Tuning a nanobody against a bacterial tetratricopeptide repeat protein

The chemical problem here is how to grip a helical protein rich in both charged and aromatic side chains. Burying a charge costs hydration that a polar partner has to repay, while a ring or a hydrocarbon chain only helps if something fits against it.

The target, possibly one domain of a larger protein, is: MNFEAFTNSLSQAVPSKELSVYLQSLWYDGKGDWNKAHTIIQDMEDETGSWIHAYLHRKEGDKWNANYWYTRASKSMPHYDLEQEWEEIVKALL

The starting nanobody (VHH) is: QVQLQESGGGLVQPGGSLRLSCAASGTSLSIFAMGWYRQAPGKERELVASIFTRYATFYAESVEGRFTISRDNVKNTLYLQMNSLKPEDTAMYYCRDESSKSWGQGTQVTVSS

Backbone model:
Amino acid sequence: MNFEAFTNSLSQAVPSKELSVYLQSLWYDGKGDWNKAHTIIQDMEDETGSWIHAYLHRKEGDKWNANYWYTRASKSMPHYDLEQEWEEIVKALL
Amino acid sequence: QVQLQESGGGLVQPGGSLRLSCAASGTSLSIFAMGWYRQAPGKERELVASIFTRYATFYAESVEGRFTISRDNVKNTLYLQMNSLKPEDTAMYYCRDESSKSWGQGTQVTVSS
Repeated sequence: MNFEAFTNSLSQAVPSKELSVYLQSLWYDGKGDWNKAHTIIQDMEDETGSWIHAYLHRKEGDKWNANYWYTRASKSMPHYDLEQEWEEIVKALL
Repeated sequence: QVQLQESGGGLVQPGGSLRLSCAASGTSLSIFAMGWYRQAPGKERELVASIFTRYATFYAESVEGRFTISRDNVKNTLYLQMNSLKPEDTAMYYCRDESSKSWGQGTQVTVSS
């Protein structure tokens, strides 16, 4: 599915079962359910999981924890807004 | 805690336009799922429009093509542009932050000739 289809799916009650665990986390975050998004990703130890984890902590304002996870993702905290980062992560994973 | 304050309601003739505003405080970031709801006398509160991200907006069928939801991330303000207003749009309009489930106090919109 493309980015437009992914964002259109936010009107639905649940994400598509065919979405990766990473995209399901981002789907719930886009829906406004930060806790569910975090629960899905919190045990993913790879670079992709760490990136999403970092983004979620940046979104909640926990910059110390966010920096920890950005480092594990081999990235630095972005200077651009959270919606742009969400779009970047989703597009990288679609 | 998120605090929400609506404004911009009023009396308008059919076919007219209004722009509702919802000022949010206690939130500083651009990604929040928010919505506009309305409640007409004797009816249940109903969803009018939602914005989940700046890329994902949704509308009730009764308002699609006439209403536009938008957000100004610098001002932390949610908007509802209402065009081609009809008498059936008469209601108290509320904004809601979907993450915190907080409501504003509402602003009255009355469409009559």

All structures and binding effects here are computed, and none is measured. Residues are numbered sequentially along each chain, with no antibody numbering scheme. Each round mutates the current lead, the best design so far, and is compared with it.

Round 1 is T53E/R54K in the binder's CDR2. The starting design has no reliable pose, so neither old residue has known contacts. The variant's predicted affinity sinks below the current lead. It adds an acid and exchanges one base for another, but with no reliable pose for the variant either, the drop has no structural explanation.

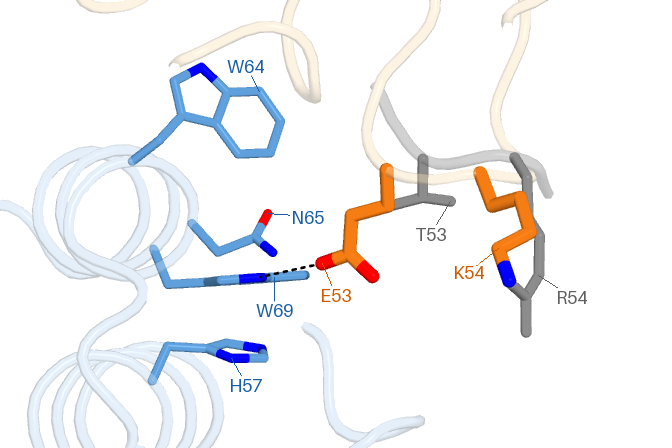
T53E/R54K near target H57, W64, N65 and W69, with the old binder laid onto the new pose, old side chains gray, new ones orange and target residues blue. Each close-up shows one of several predicted models, with close polar atoms joined by dashes; the text goes by what most predictions agree on, which may be fewer bonds.

Round 2 is F52W/R54H, again at CDR2 positions with no assignable partners. Applied to the current lead, the pair is predicted to disfavor binding. The pose remains uncertain, and the larger ring at 52 can't be separated from the loss of arginine's reach and charge at 54.

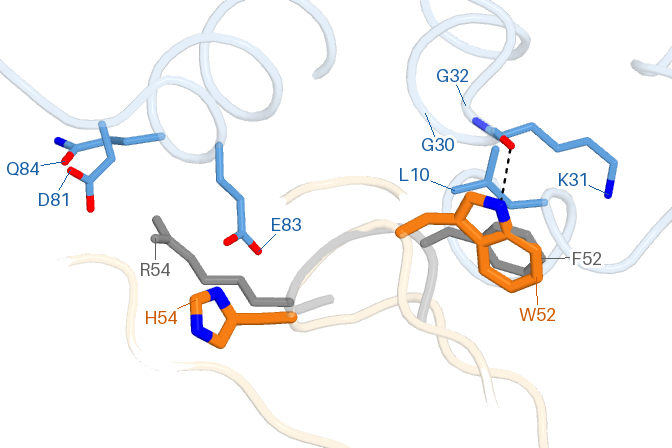
F52W/R54H with target L10, G30, K31, G32, D81, E83 and Q84.

Round 3 is L29S in CDR1, where the leucine's contacts are likewise unknown. Set against the current lead, the variant's computed affinity comes out behind. A hydrophobic side chain gives way to a small hydroxyl, but there is no trustworthy pose to show why that matters.

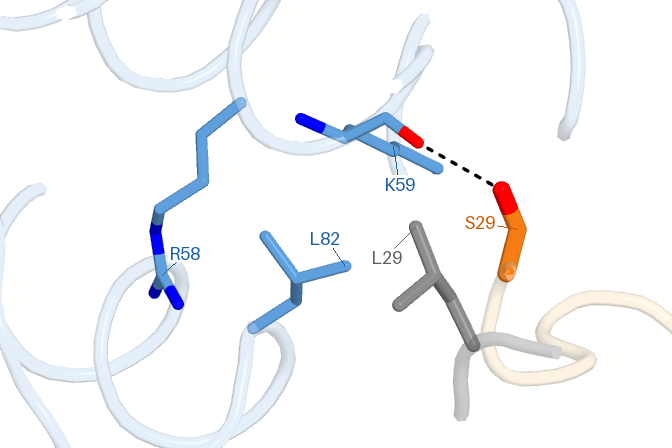
L29S with target R58, K59 and L82.

Round 4 is S30N/I31T, replacing CDR1 residues that can't yet be placed on the target. The predicted binding verdict is steady. Binder N30 rests against target K59, while binder T31 finds no lasting partner. That contact brings no evident gain, and the starting design stays in the lead.

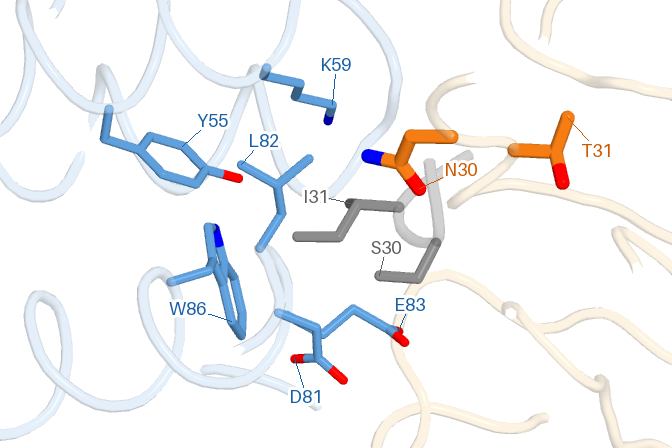
S30N/I31T with target Y55, K59, D81, L82, E83 and W86.

Round 5 is I31V, which trims one carbon from an isoleucine with no known partner. The computed annotation is affinity-neutral. The pose is unresolved, but together with round 4 this suggests that binder position 31 tolerates smaller branched side chains.

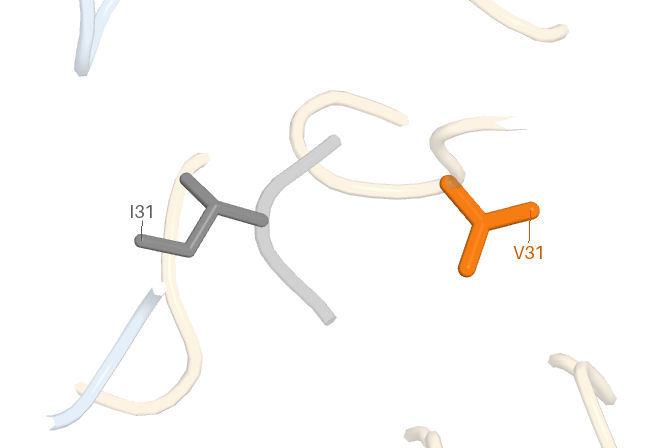
I31V with the old binder laid onto the new pose and no target residue close enough to draw.

Round 6 is A33M/T53I/Y55K, spanning the binder's CDR1 and CDR2, with no established contacts for the old residues. The combination is predicted to destabilize the complex. Two side chains become larger and more hydrophobic and a ring becomes a flexible cation, but without a dependable pose none can be singled out.

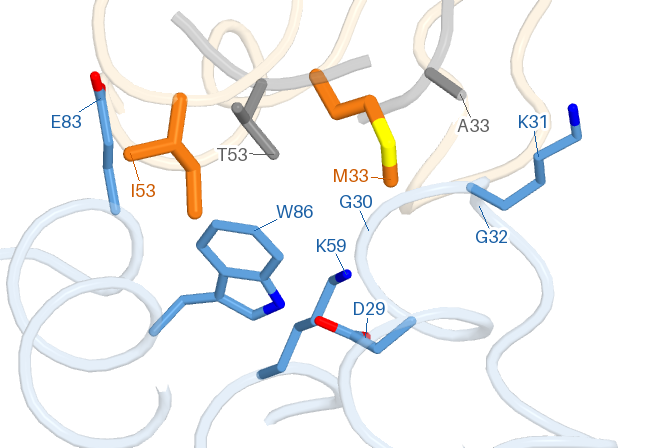
T53I and A33M with target D29, G30, K31, G32, K59, E83 and W86.

Round 7 is E98Y in CDR3, where the glutamate has no assignable contacts. The variant's predicted affinity rises above the current lead, so Y98 is carried forward. There is now a credible pose, with the tyrosine just brushing target K31 and G32. So light a touch doesn't fully explain the gain, though a neutral ring may sit beside an exposed glycine backbone more comfortably than a carboxylate that needs water.

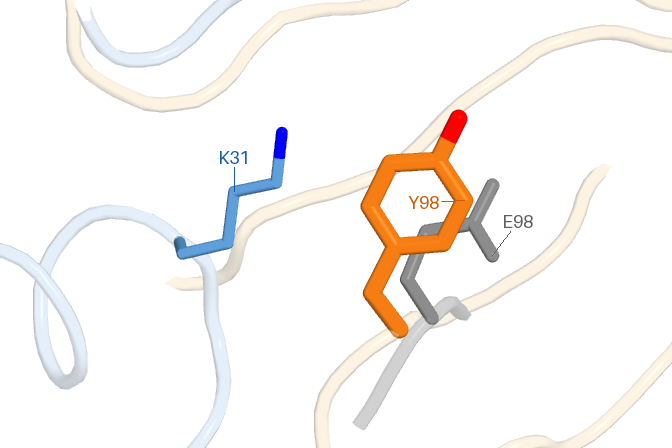
E98Y with target K31.

Round 8 is A33Y/F52E. Binder A33 grazes target G30, K31 and G32, and binder F52 lies against target L10 and K31. Applied to the current lead, the pair is predicted to strongly disfavor binding. The model can no longer place the binder reliably. A tyrosine may be too large so near the target backbone, and a glutamate is a poor partner for leucine, so either could be responsible.

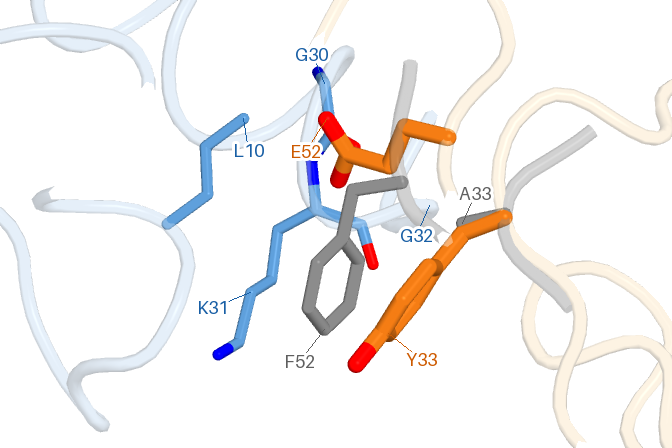
A33Y/F52E laid onto the earlier design's pose, with target L10, G30, K31 and G32.

Round 9 is F52Y, adding a hydroxyl to the ring that contacts target L10 and K31. Against the current lead, the computed affinity comes out even, and the mutation isn't kept. Tyrosine retains the same partners, which suggests that the ring does the work and the hydroxyl is simply tolerated.

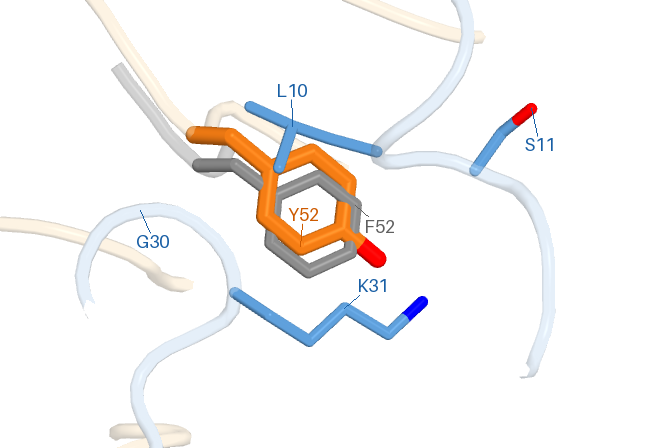
F52Y with target L10, S11, G30 and K31.

Round 10 is F58P/Y98V. Binder F58, in CDR2, sits against target N8 and S11, while Y98 skims target K31 and G32. The predicted verdict is much worsened binding. No reliable pose survives. Two rings go at once, and proline also restricts the backbone and removes its NH, so the loss has several possible sources.

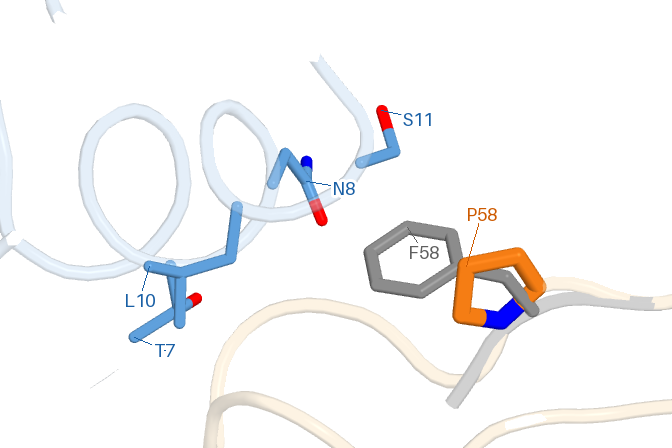
F58P laid onto the earlier design's pose, with target T7, N8, L10 and S11.

Round 11 is A33S/F52Y/S99F. Going in, binder A33 grazes target G30 to G32, F52 contacts target L10 and K31, and S99 in CDR3 hydrogen-bonds to the backbone of target G32. The set is predicted to be affinity-enhancing, and all three mutations enter the current lead.

Binder S33 now hydrogen-bonds to the backbone of target G30, and Y52 adds target S11 to its partners. F99 gives up the serine's bond to settle against target W34, K59 and E60, while binder F58 loses target N8. A phenyl ring suits a patch made of an indole and the hydrocarbon stems of charged residues, and serine can reach a backbone without adding much bulk. Both are plausible contributors, but this round can't divide the credit.

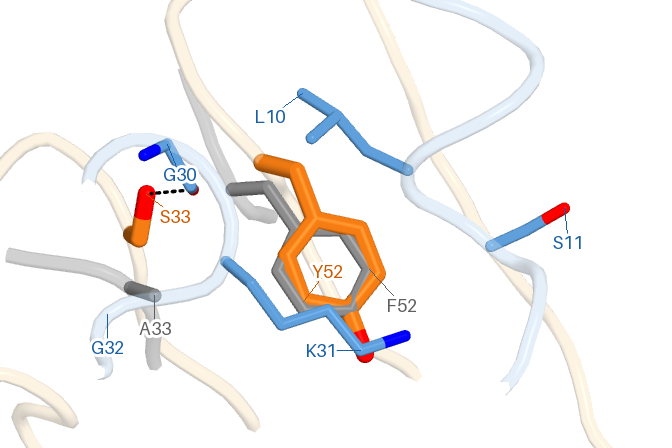
F52Y and A33S with target L10, S11, G30, K31 and G32.

Round 12 is S28I/S30T in CDR1. Binder S28 has no consistent target contact, and S30 rests on target K59. The pair is predicted to stabilize the complex, and both are kept. I28 only brushes K59 and T30 has no steady partner in this model, so contacts explain little. The branched side chains might instead favor a useful loop shape.

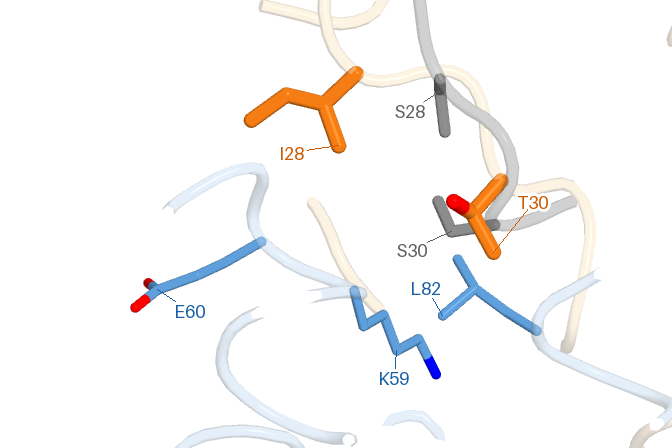
S28I/S30T with target K59, E60 and L82.

Round 13 is S33A/Y52F, which removes two hydroxyls. Binder S33 bonds to the target G30 backbone, and Y52 lies against target L10, S11 and K31. The variant's predicted affinity sinks far below the current lead.

Alanine merely grazes target G30 to G32, and phenylalanine keeps L10 and K31 but not S11. Elsewhere, binder T53 loses target G30 and binder Y55 loses target T7 and W86, although binder A56 picks up T7. Since the two rings at 52 were interchangeable in round 9, I suspect the serine's hydrogen bond matters more, but that comparison used a different background.

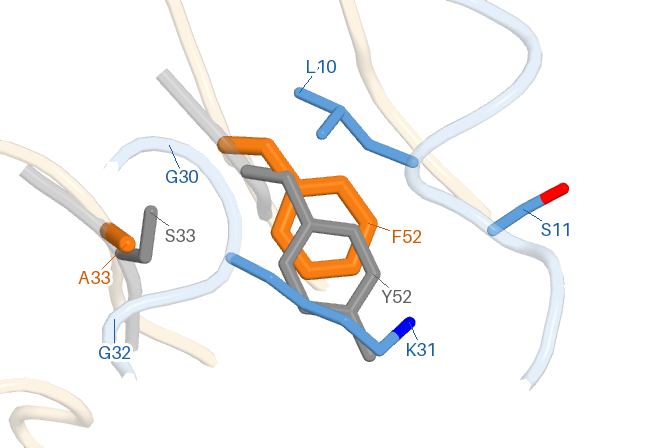
S33A/Y52F with target L10, S11, G30, K31 and G32.

Round 14 is F32L/R54G. Binder F32 nestles among target K59, L82, E83 and W86. Binder R54 forms salt bridges with target D81 and E83, and also lies against E83 and hydrogen-bonds to it through backbone. Applied to the current lead, the pair is predicted to disfavor binding heavily. The pose becomes unreliable. Leucine lacks the flat face of phenylalanine, and glycine removes the charge pairing and loosens the loop, so either loss could be costly.

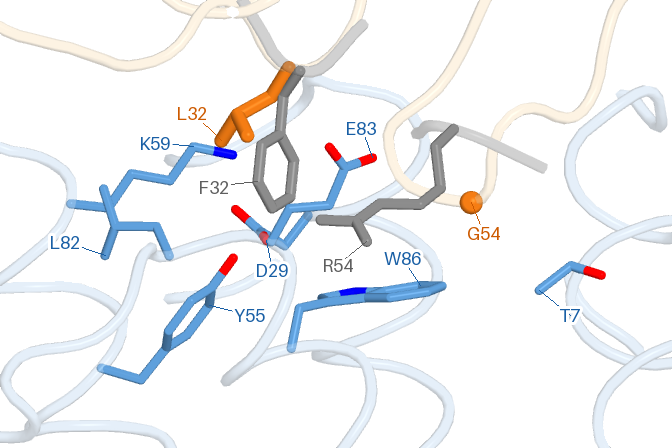
F32L/R54G laid onto the earlier design's pose, with target T7, D29, Y55, K59, L82, E83 and W86.

Round 15 is Y98E, restoring the starting residue where the tyrosine now lies firmly against target G32. Set against the current lead, the computed affinity comes out far behind. Glutamate makes only glancing contact with target K31 and G32, with no salt bridge to the lysine. This single mutation confirms the preference seen in round 7, probably because a broad neutral ring covers the glycine better than an acid can.

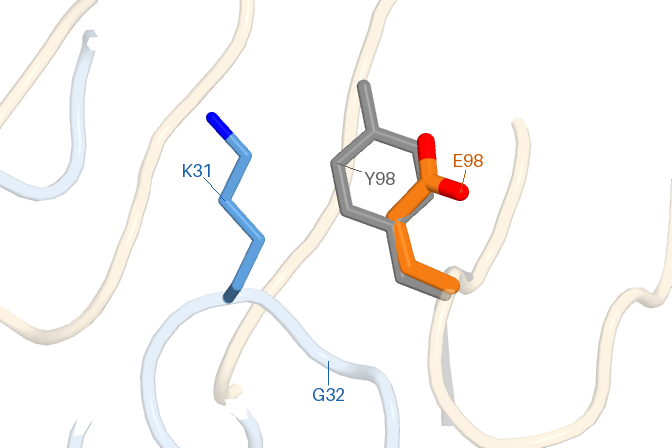
Y98E with target K31 and G32.

Round 16 is Y55H/Y98H. Binder Y55 lies against target F3, T7, W86 and E87 and hydrogen-bonds to E87, while Y98 covers target G32. The predicted verdict is sharply worsened binding.

H55 only brushes target E87, and H98 only brushes K31 and G32. Binder S33 gains a bond to the target K31 backbone, but F32 loses target K59 and T53 loses target G30. The smaller, more polar histidine ring apparently can't stand in for tyrosine at one or both positions.

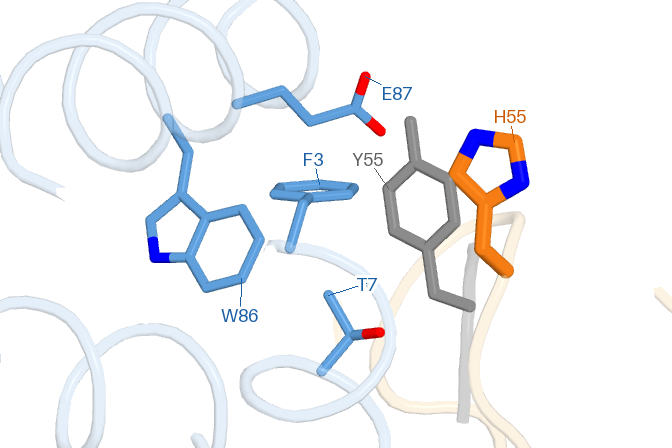
Y55H with target F3, T7, W86 and E87.

Round 17 is Y55L/Y98E, replacing the same tyrosines, one on the target F3/T7/W86/E87 patch and the other on G32. The computed annotation is strongly affinity-reducing. L55 has no lasting contact, E98 again skims target K31 and G32, and binder F32 loses target W86. Leucine seems unable to reproduce tyrosine's reach and hydrogen bond, but Y98E alone already causes a large drop, so the cost at 55 is unknown.

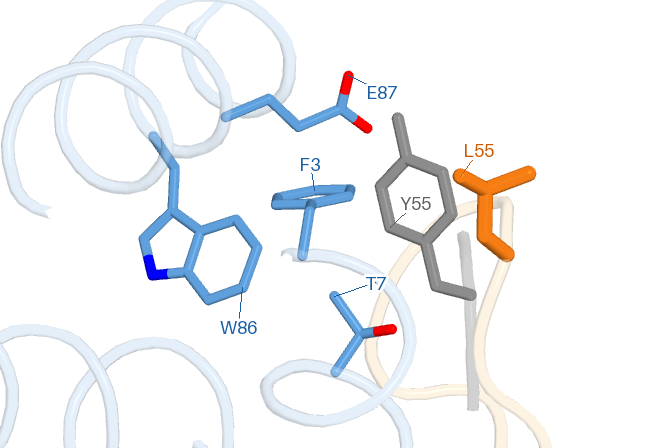
Y55L with target F3, T7, W86 and E87.

Round 18 is F99A, removing the ring that sits on target W34, K59 and E60. It is predicted to destabilize the complex severely.

A99 makes a backbone-to-backbone hydrogen bond with target G32. Elsewhere, binder A56 and F58 gain target T7 and N8 respectively, and binder N73 bonds to target E83. Meanwhile binder F32 loses target W86, Y52 loses S11 and Y98 loses G32. This single mutation shows the value of F99 in the model, and suggests that its ring also helps seat the other aromatics.

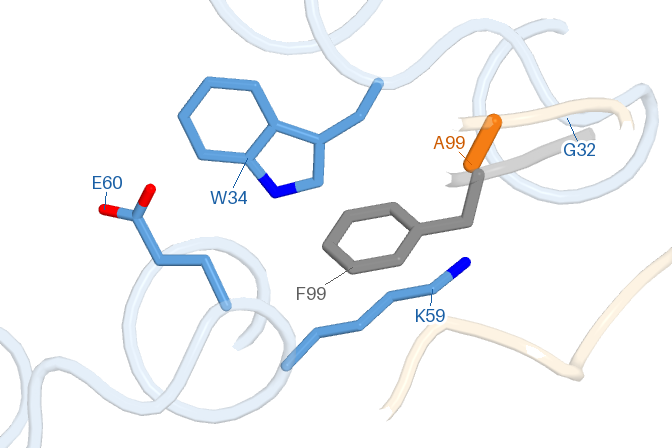
F99A with target G32, W34, K59 and E60.

Round 19 is L29S/I31V, at CDR1 positions where neither old residue touches the target consistently. The variant's predicted affinity rises above the current lead, and both mutations are kept.

Binder S29 just reaches target L82, and V31 has no steady partner. Binder F32 gains target Y55 and A56 gains target N8, while R54 no longer lies against target E83 and binder Y55 loses target W86. In the starting design, L29S was unfavorable and I31V neutral, so the benefit depends on the background or the pairing. A subtle reseating of the loop is possible, but the direct contacts don't explain it.

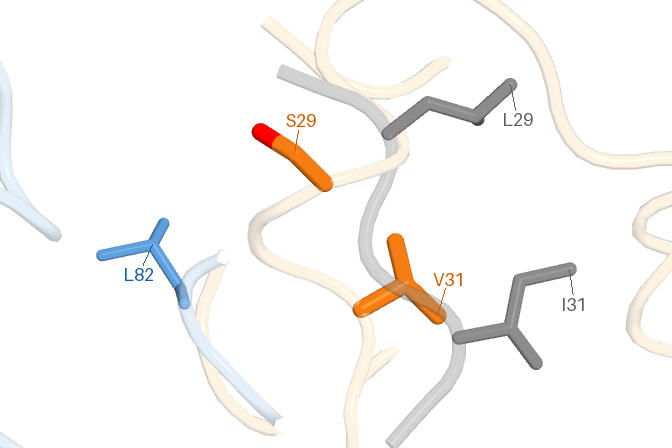
L29S/I31V near target L82, with the old binder laid onto the new pose.

The round 19 design is the best overall, with a confidently modelled interface and far better predicted binding than the start. It carries S28I/L29S/S30T/I31V/A33S/F52Y/E98Y/S99F.

Its sequence is: QVQLQESGGGLVQPGGSLRLSCAASGTISTVFSMGWYRQAPGKERELVASIYTRYATFYAESVEGRFTISRDNVKNTLYLQMNSLKPEDTAMYYCRDYFSKSWGQGTQVTVSS

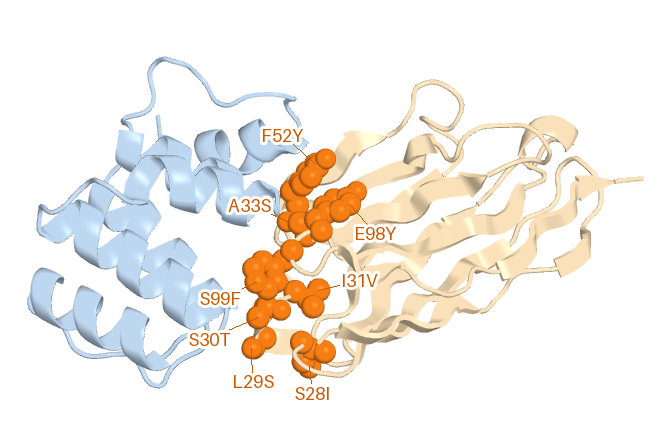
The final complex, with the target pale blue, the binder pale orange and side chains that differ from the start as orange spheres.

For this target, the predictions favor aromatic rings spread across the three loops. The firmest evidence is in CDR3, where single mutations support F99 on target W34, K59 and E60, and Y98 on target G32. Binder F32 sits among target Y55, K59, L82, E83 and W86. Position 52 appears to want a ring against target L10 and K31, with tyrosine also reaching S11. Binder Y55 lies on target F3 and T7 and hydrogen-bonds to E87. The case for F32 and Y55 rests on contacts and combined mutations only.

Around those rings, the models favor a small hydrogen-bonding residue at binder 33 for the target G30 backbone, and arginine at 54 near the target's acids, with E87 as its salt-bridge partner in the final pose. Binder T30, T53 and A56 complete that interface against target K59, W86 and N8 respectively. Positions 28 to 31 look more useful for tuning the loop, and need retesting whenever the background changes.

The predictions argue most clearly against glutamate at binder 98 and alanine at 99. More tentatively, they discourage bulk at 33, acid at 52, replacing R54, proline at 58, and trading the interface rings for smaller side chains.